# Fitting a β-strand minibinder to a stress-response A/B barrel protein

A surface that mixes small aliphatic side chains, aromatic rings and charged groups poses a double problem: a binder must cover the nonpolar atoms closely while leaving polar groups with either a partner or access to water. Here that surface is formed by helices, strands and loops of a stress-response A/B barrel domain-containing protein from Magnoliopsida.

Target sequence: MFGQCGGVRKAERATQDREKLRKREMEEAKGVVKLVALAKFKEGLSESEIEQLIKGYANLVNLIDPMESFHWGKDVSIENMHQGFTHIFESTFNSTEGVAEYVAHPAHVDFANLFFSHVDKFLVFYYKPTTVRV

Starting minibinder, 94 residues: QLNAQVAALIDGNLIVFQIIVDTDSLDADDPDDEFEFTLSADSDDVTVKPEGNTRRVNLGGQDRLYLPFTARADDGSDFDGVTFTLTARKLDSQ

In silico complex, binder last:
């Protein structure tokens, strides 16, 4: 019924899937960089003080052009594998050049000095997103 | 001795340094002392920013200082074999 036609469509689909993966890898290779920060705030900060710090962090998106997005969360795990970190912050940049501009920007420098003065411990991690084909 | 945590992102001819210095490791006499931090590279093909490759910071009683720098290698160069040195100088002296 569908002899040679079926085989050709399967090969064509596999080629299209490979091309889609290459395009995603090329887009990620355009230099999108994610910055992840984990933090445990110093003892004695109120929730209101932490909220103001987070609002200041988020506002950098409005002040610094290369910073495209900001998200944060509080740990909700129950397995106690968080190693004492309580908060996570994720920022997205469209290039490493954008990260360099961000890091050196006066608004970021001022905020970072404020932020780290309230933090007990921190972890900073950069990565370029990688797509895994499944 | 200067105690600092350093995170660096390297991509091609660009390094982004995030340096956090423990102020207890500085030879400060006063919480309002001012320090000049210099990040130097041992290569003429590498340019460090901010301009002048220094940052001046008043301690302000802080236990940590955040000191970002960037370094860029000239076209056709890289950072292989390049040594970066961070130095601190107190500015309240004459």
């Amino acid at each position: 019924m569908f002899g040679q036609c079926g085989g050709v469509r399967k090969a064509e689909r596999a080629t299209q899937d490979r091309e889609k993966l290459r395009k995603r890898e090329m887009e990620e290779a355009k230099g999108v960089v994610k910055l992840v920060a984990l933090a445990k705030f110093k003892e004695g900060l109120s929730e209101s003080e932490i909220e103001q710090l987070i609002k200041g962090y988020a506002n950098l998106v409005n002040l610094i052009d290369p910073m495209e997005s900001f998200h944060w969360g509080k740990d909700v795990s129950i397995e106690n594998m968080h190693q004492g970190f309580t908060h996570i912050f994720e920022s997205t940049f469209n290039s490493t050049e954008g990260v360099a501009e961000y890091v050196a920007h006066p608004a970021h420098v001022d905020f970072a000095n404020l932020f780290f003065s309230h933090v007990d411990k921190f972890l900073v991690f950069y990565y370029k997103p990688t797509t895994v084909r499944v | 001795q200067l105690n600092a945590q350093v995170a660096a992102l390297i991509d091609g001819n660009l390094i982004v340094f995030q340096i956090i210095v423990d102020t207890d490791s500085l030879d400060a006499d006063d919480p309002d002392d001012e320090f000049e931090f210099t990040l130097s590279a041992d290569s003429d093909d590498v340019t460090v920013k901010p301009e002048g490759n220094t940052r001046r910071v008043n301690l302000g009683g802080q236990d940590r200082l955040y000191l970002p720098f960037t370094a860029r290698a000239d076209d056709g160069s890289d950072f292989d074999g390049v040594t970066f040195t961070l130095t601190a100088r107190k500015l309240d002296s004459q």

All structures and outcomes here are computed estimates of the interface, untested by experiment.

The binder faces the target with strands 1, 2 and 6. Each round alters the working design, meaning the best sequence so far, and is judged against it. Substitutions always refer to the binder.

## Polar contacts and the strands facing the helices

Round 1 makes Q18E in strand 2, which is predicted to impair binding greatly. Binder Gln18 lies against target Val103 and hydrogen-bonds to target Tyr126. Glutamate has a similar shape but carries a charge. The variant cannot be placed reliably, so contacts do not explain its failure in this background, and the starting sequence stays.

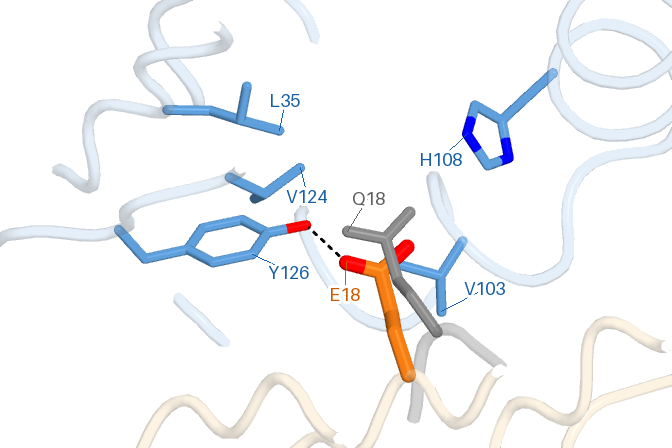
Q18E near target Val103, His108 and Tyr126, with the old side chain gray, the new one orange and target residues blue. These views use one predicted model apiece and draw its polar contacts as dashes; the text goes by what most predictions agree on, which may be fewer bonds.

In round 2, D11K in strand 1 is inferior by the score. Binder Asp11 hydrogen-bonds to target Thr96 and forms a salt bridge with target Lys128. The variant has no dependable pose, but losing the negative partner of Lys128 is a plausible cause. Asp11 is kept.

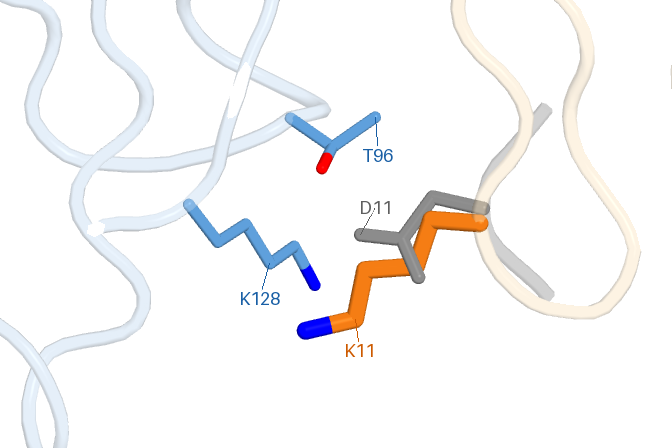
D11K beside target Thr96 and Lys128.

Round 3 combines V16M, Q62H, R64I and P68L, and the variant is expected to be a much weaker binder. Beforehand, binder Val16 in strand 2 and Pro68 in strand 6 both meet target Val103, while loop residue Gln62 grazes target Ser117. Binder Arg64, in strand 6, hydrogen-bonds to the target backbone at Phe116, Val119 and Asp120. No trustworthy arrangement emerges afterwards, and the set is dropped with no single substitution to blame.

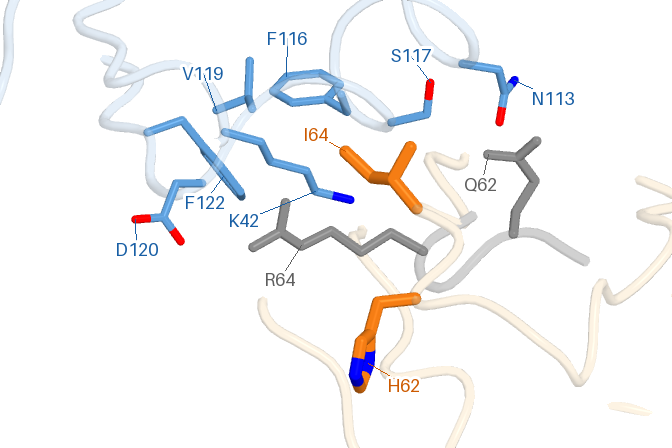
R64I and Q62H, overlaid on the earlier pose, near target Phe116, Ser117, Val119 and Asp120.

Round 4 introduces A7N, I10Q, L65T and T70I, which together are predicted to improve binding. In strand 1, Asn7 gains marginal contact with target Val124 and Tyr126, and position 10 stays off the interface. In strand 6, position 65 still brushes target Asn113, and Ile70 rests on target Ala100 as threonine did. A wholly nonpolar side chain may suit that methyl group better, but its effect is not isolated. All four are carried forward, although binder Arg64 loses its bond to target Asp120.

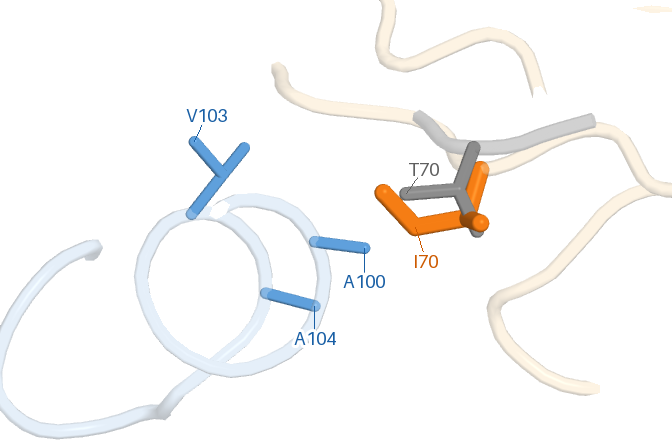
T70I with target Ala100, Val103 and Ala104.

## The patch around target Phe116 and Phe122

R64L, in round 5, is about level by the score and is not adopted. Leucine gives up arginine's backbone hydrogen bonds and its contact with target Phe122 but stays against Phe116. Meanwhile, binder Gln62 settles onto target Ser117, and binder Thr65 hydrogen-bonds to target Asn113. These gains may compensate, or arginine's bonds may add little net stability.

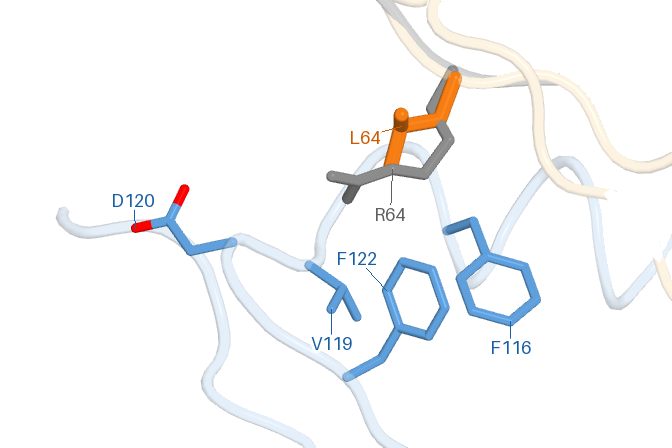
R64L near target Phe116, Val119, Asp120 and Phe122.

Round 6 places I20R in strand 2 and is predicted to diminish binding sharply. Binder Ile20 sits against the rings of target Phe116 and Phe122, whereas the variant finds no convincing placement. A long, charged side chain is probably costly to remove from water and fit against this nonpolar patch. Ile20 remains.

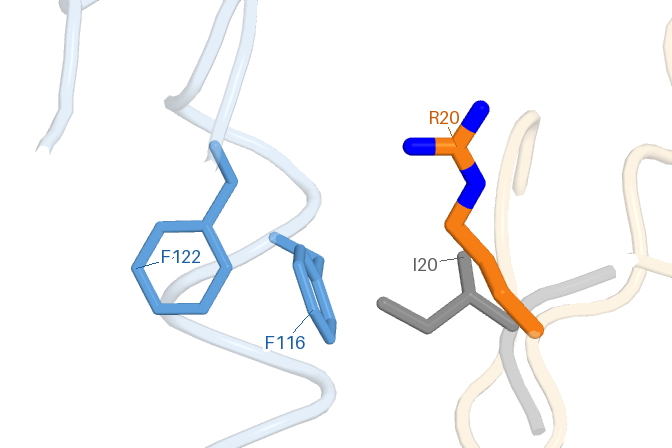
I20R beside target Phe116 and Phe122.

## The surface from target Thr96 to Val103

Round 7 brings N7F, D11L, V16M and P68M, a combination that is far inferior by the score. Phe7 finds no lasting partner, and Leu11 loses aspartate's links to target Thr96 and Lys128. Met16 keeps target Val103 but not Ala100, while Met68 only skims Val103. The binder shifts, with its Leu9 and Leu14 both leaving target Thr96. Adding hydrophobic bulk thus yields poorer packing here, although individual effects cannot be separated. None is retained.

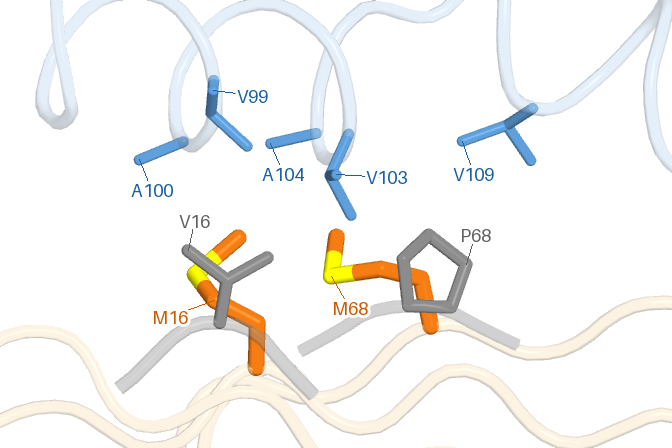
P68M and V16M near target Ala100, Val103 and Val109.

In round 8, D11N alone is expected to hurt severely. Asparagine still touches target Thr96 but makes neither the hydrogen bond to it nor the salt bridge with target Lys128. Other contacts also lapse, including binder Leu14 with target Ala100 and the bond from binder Arg64 to target Phe116. Since shape hardly changes, this result and D11K both suggest that the carboxylate helps position the binder. Asp11 stays.

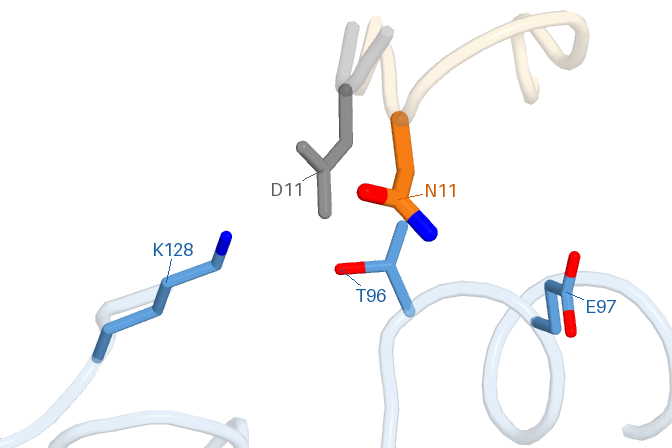
D11N with target Thr96, Glu97 and Lys128.

Round 9 makes V16I, which is predicted to boost binding. Isoleucine preserves valine's contacts with target Ala100 and Val103 and also reaches Val99, although binder Leu9 withdraws from target Thr96 and Val99. The extra carbon probably fills space against the helix while keeping the β-branching that suits a strand. Ile16 joins the working design.

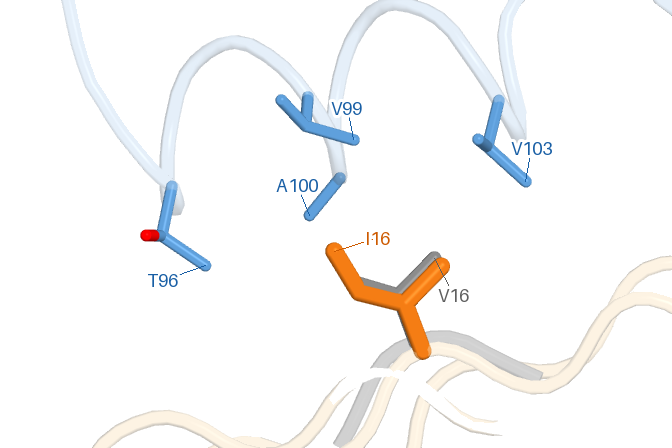
V16I with target Thr96, Val99, Ala100 and Val103.

## Strand 6 and its neighbours across the helical face

Round 10 tests Y66F in strand 6 and leaves predicted binding essentially unchanged. Phenylalanine, like tyrosine, lies against target His108, Ala112 and Phe116. It loses packing with target Asn113 but keeps the backbone hydrogen bond to it, and binder Arg64 regains its bond to target Asp120. The hydroxyl appears dispensable, though the working design retains Tyr66.

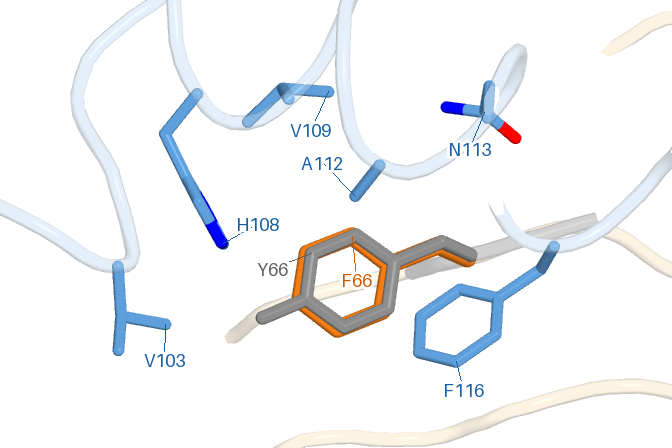
Y66F among target His108, Ala112, Asn113 and Phe116.

Round 11 joins N7L, L14M, R64F and Y66I, and the set is predicted to impair binding. Leu7 engages target Val124, and Met14 preserves leucine's contacts. However, Phe64 lacks arginine's hydrogen bonds and only grazes the target, Ile66 no longer reaches target His108, and binder Ile20 parts from target Phe116. Losses around Phe116 may outweigh the gains, which include binder Pro68 meeting target Ala104. The set is discarded.

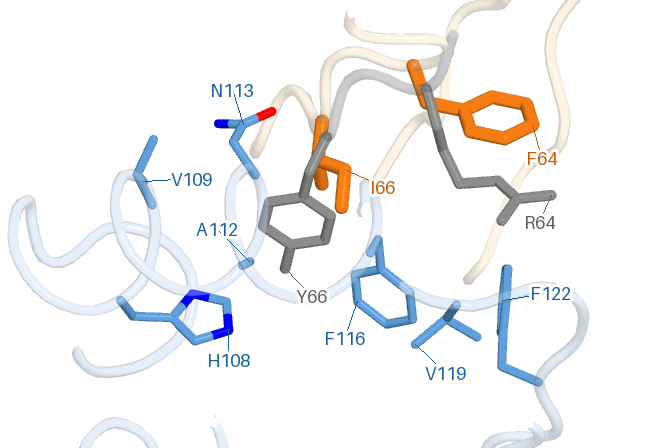
Y66I and R64F near target His108, Ala112, Asn113, Phe116 and Phe122.

With P68Y, the round 12 variant is expected to be a far weaker binder. Binder Pro68 nestles against target Val103 and Val109, and no reliable complex is obtained with tyrosine. The likely explanation is that strand 6 passes too close to the helical surface to admit a large ring. Proline is kept.

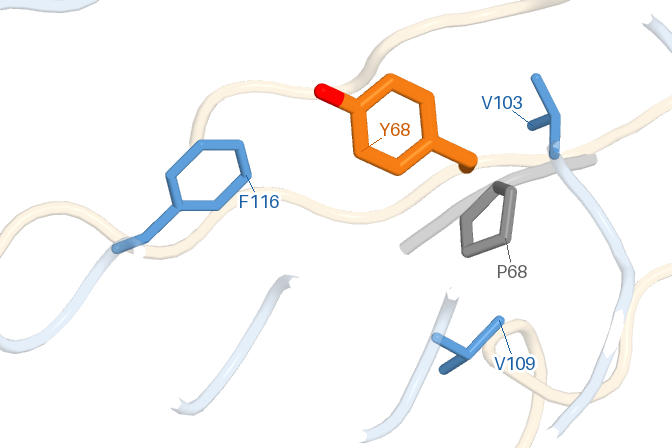
P68Y with target Val103, Val109 and Phe116.

Round 13, L14F in strand 2, is inferior by the score, so Leu14 stays. Both side chains contact target Thr96, Glu97 and Ala100, and the contacts therefore do not explain the difference. A rigid ring may simply follow this surface less well.

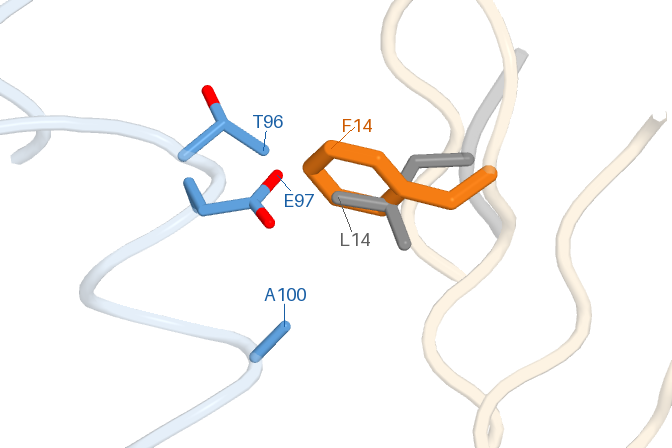
L14F beside target Thr96, Glu97 and Ala100.

Round 14 applies Q18R, D63A, I70S and R72K, which together are predicted to diminish binding greatly. Arg18 keeps the hydrogen bond to target Tyr126 but trades packing with Val103 and Tyr126 for Val124. Loop residue Ala63 cannot form aspartate's salt bridge with target Lys42. In strand 6, Ser70 loses target Ala100, and Lys72, despite its charge, does not reproduce arginine's salt bridge with target Glu97. Any of these losses could contribute, and all four substitutions are rejected.

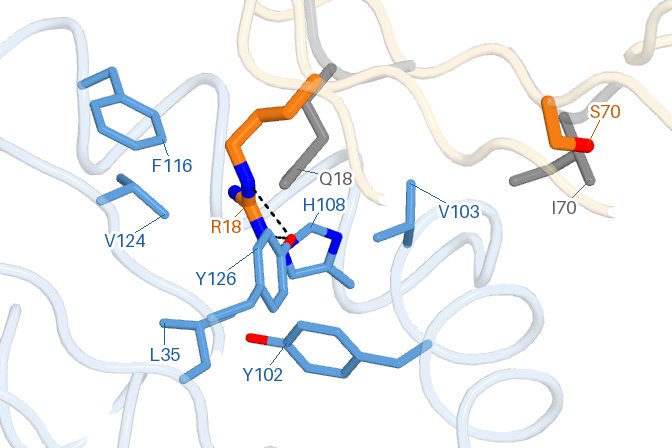
Q18R and I70S with target Val103, Val124 and Tyr126 among the residues drawn.

In round 15, R55Y in strand 5 is expected neither to help nor to hurt, and is not kept. Either residue makes only glancing contact with target Val109, consistent with a peripheral position. Binder Arg64 loses contact with target Phe122 at no evident cost.

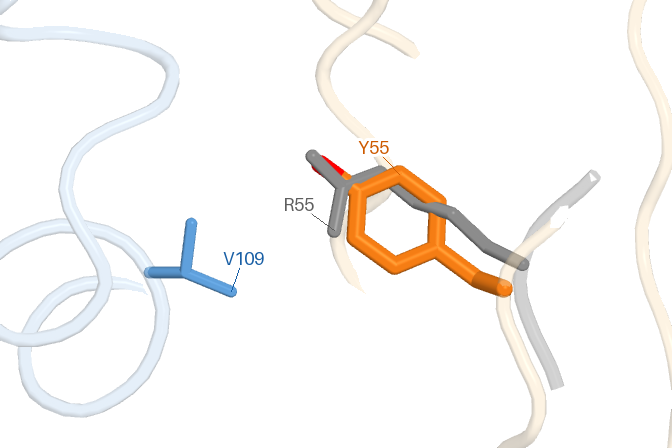
R55Y near target Val109.

## The region around target His108

Round 16 makes Y66R, which is far inferior by the score. Binder Tyr66 is surrounded by target His108, Ala112, Asn113 and Phe116, and the arginine variant cannot be positioned with confidence. A flexible, charged chain is presumably a poor replacement for a ring on this partly nonpolar surface. Tyrosine stays.

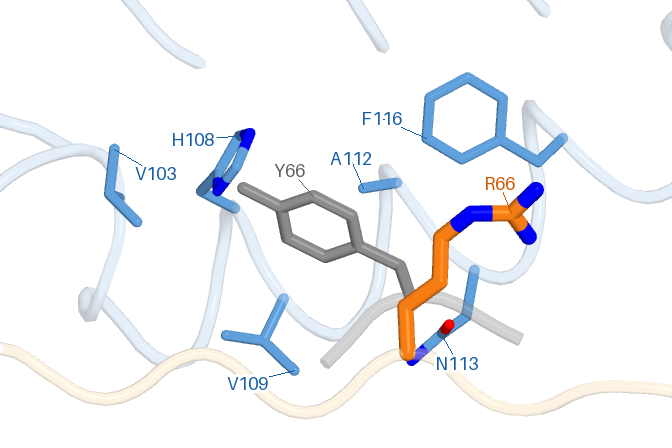
Y66R among target His108, Ala112, Asn113 and Phe116.

Y66L, in round 17, is expected to hurt and is set aside. Leucine retains the backbone hydrogen bond to target Asn113 and contact with Phe116, but loses His108 and Ala112. Binder Arg64 recovers its bond to target Asp120 while ceasing to pack against Phe116. Given that phenylalanine is tolerated, position 66 seems to need the reach and flat face of an aromatic ring as well as hydrophobicity.

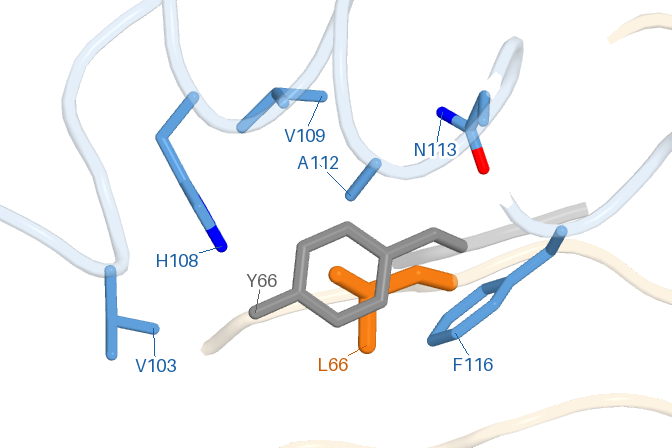
Y66L with target His108, Ala112, Asn113 and Phe116.

## Target Tyr126 and the binder's periphery

Round 18 applies Q18E to the current working design, and it is superior by the score. Glutamate, like glutamine, lies against target Val103 and Tyr126 and hydrogen-bonds to Tyr126, so the contacts do not account for the gain. The same substitution is strongly disfavored in round 1, before the changes from rounds 4 and 9. The reversal may reflect sequence context or uncertainty in the prediction. Glu18 is carried forward.

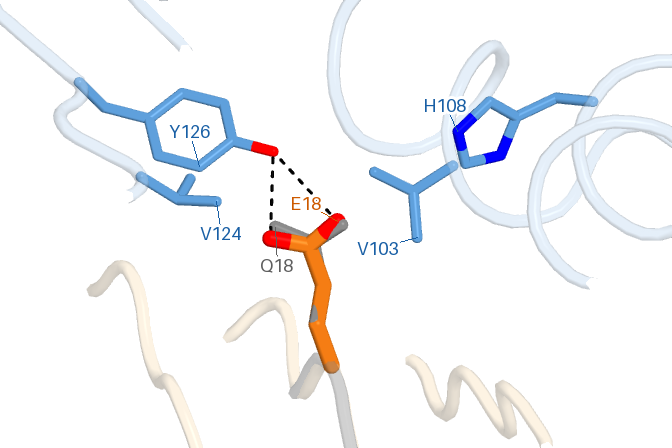
Q18E with target Val103, His108, Val124 and Tyr126.

Round 19 makes Q94N at the binder's C-terminus, with no appreciable change in predicted binding. Neither amide contacts the target persistently, which fits the indifference to shortening this loop side chain. Binder Leu9 regains target Thr96, but the substitution is not adopted.

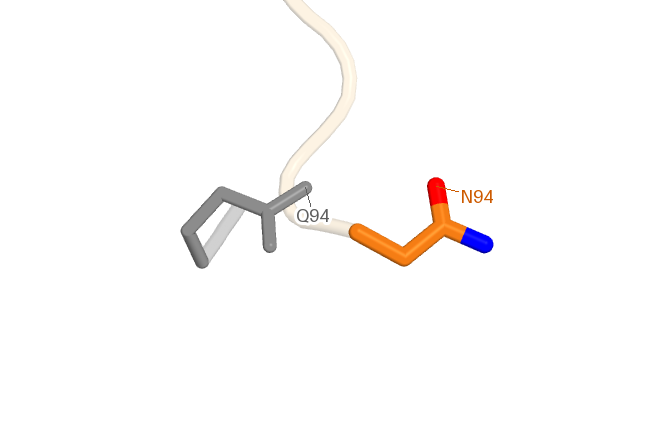
Q94N with the old binder overlaid on the new pose and no target residue close enough to draw.

## The interface as a whole

The best design overall comes from round 18. It carries A7N, I10Q, V16I, Q18E, L65T and T70I, has a confidently modelled interface, and is expected to be a much stronger binder than the starting design.

Final sequence: QLNAQVNALQDGNLIIFEIIVDTDSLDADDPDDEFEFTLSADSDDVTVKPEGNTRRVNLGGQDRTYLPFIARADDGSDFDGVTFTLTARKLDSQ

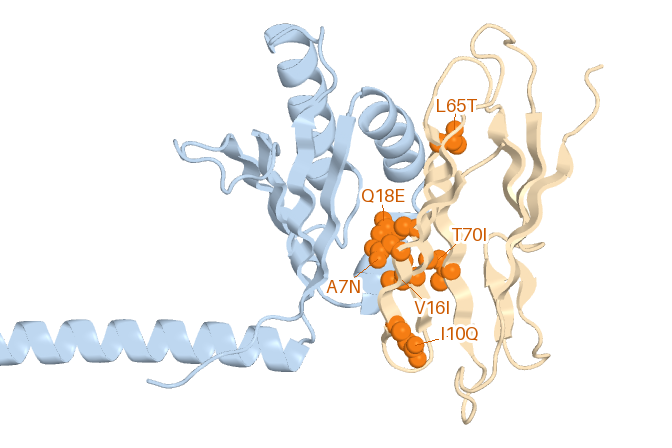
The final complex, with the target pale blue, the binder pale orange and side chains that differ from the start as orange spheres.

The predictions favor compact nonpolar side chains against the target's helices: binder Leu14 by target Thr96 and Ala100, Ile16 across target Val99, Ala100 and Val103, and Pro68 against target Val103 and Val109. Binder Ile70 also covers Ala100, though its support comes only from combined substitutions. Around target Phe116, they favor aliphatic Ile20 and an aromatic ring, tyrosine or phenylalanine, at binder position 66.

Among polar groups, the clearest preference is for binder Asp11, paired with target Thr96 and Lys128. Binder Glu18 is favored at target Tyr126 only in the later background. The salt bridges from binder Asp63 to target Lys42 and from binder Arg72 to target Glu97 seem worth preserving, although neither is tested alone. Binder position 64 accepts leucine as well as arginine, and positions 55 and 94 tolerate the substitutions tried.

On the binder, the predictions argue against neutralizing or reversing the charge at position 11, placing arginine at 20 or 66, replacing the ring at 66 with an aliphatic chain, and introducing bulky rings at 14 or 68.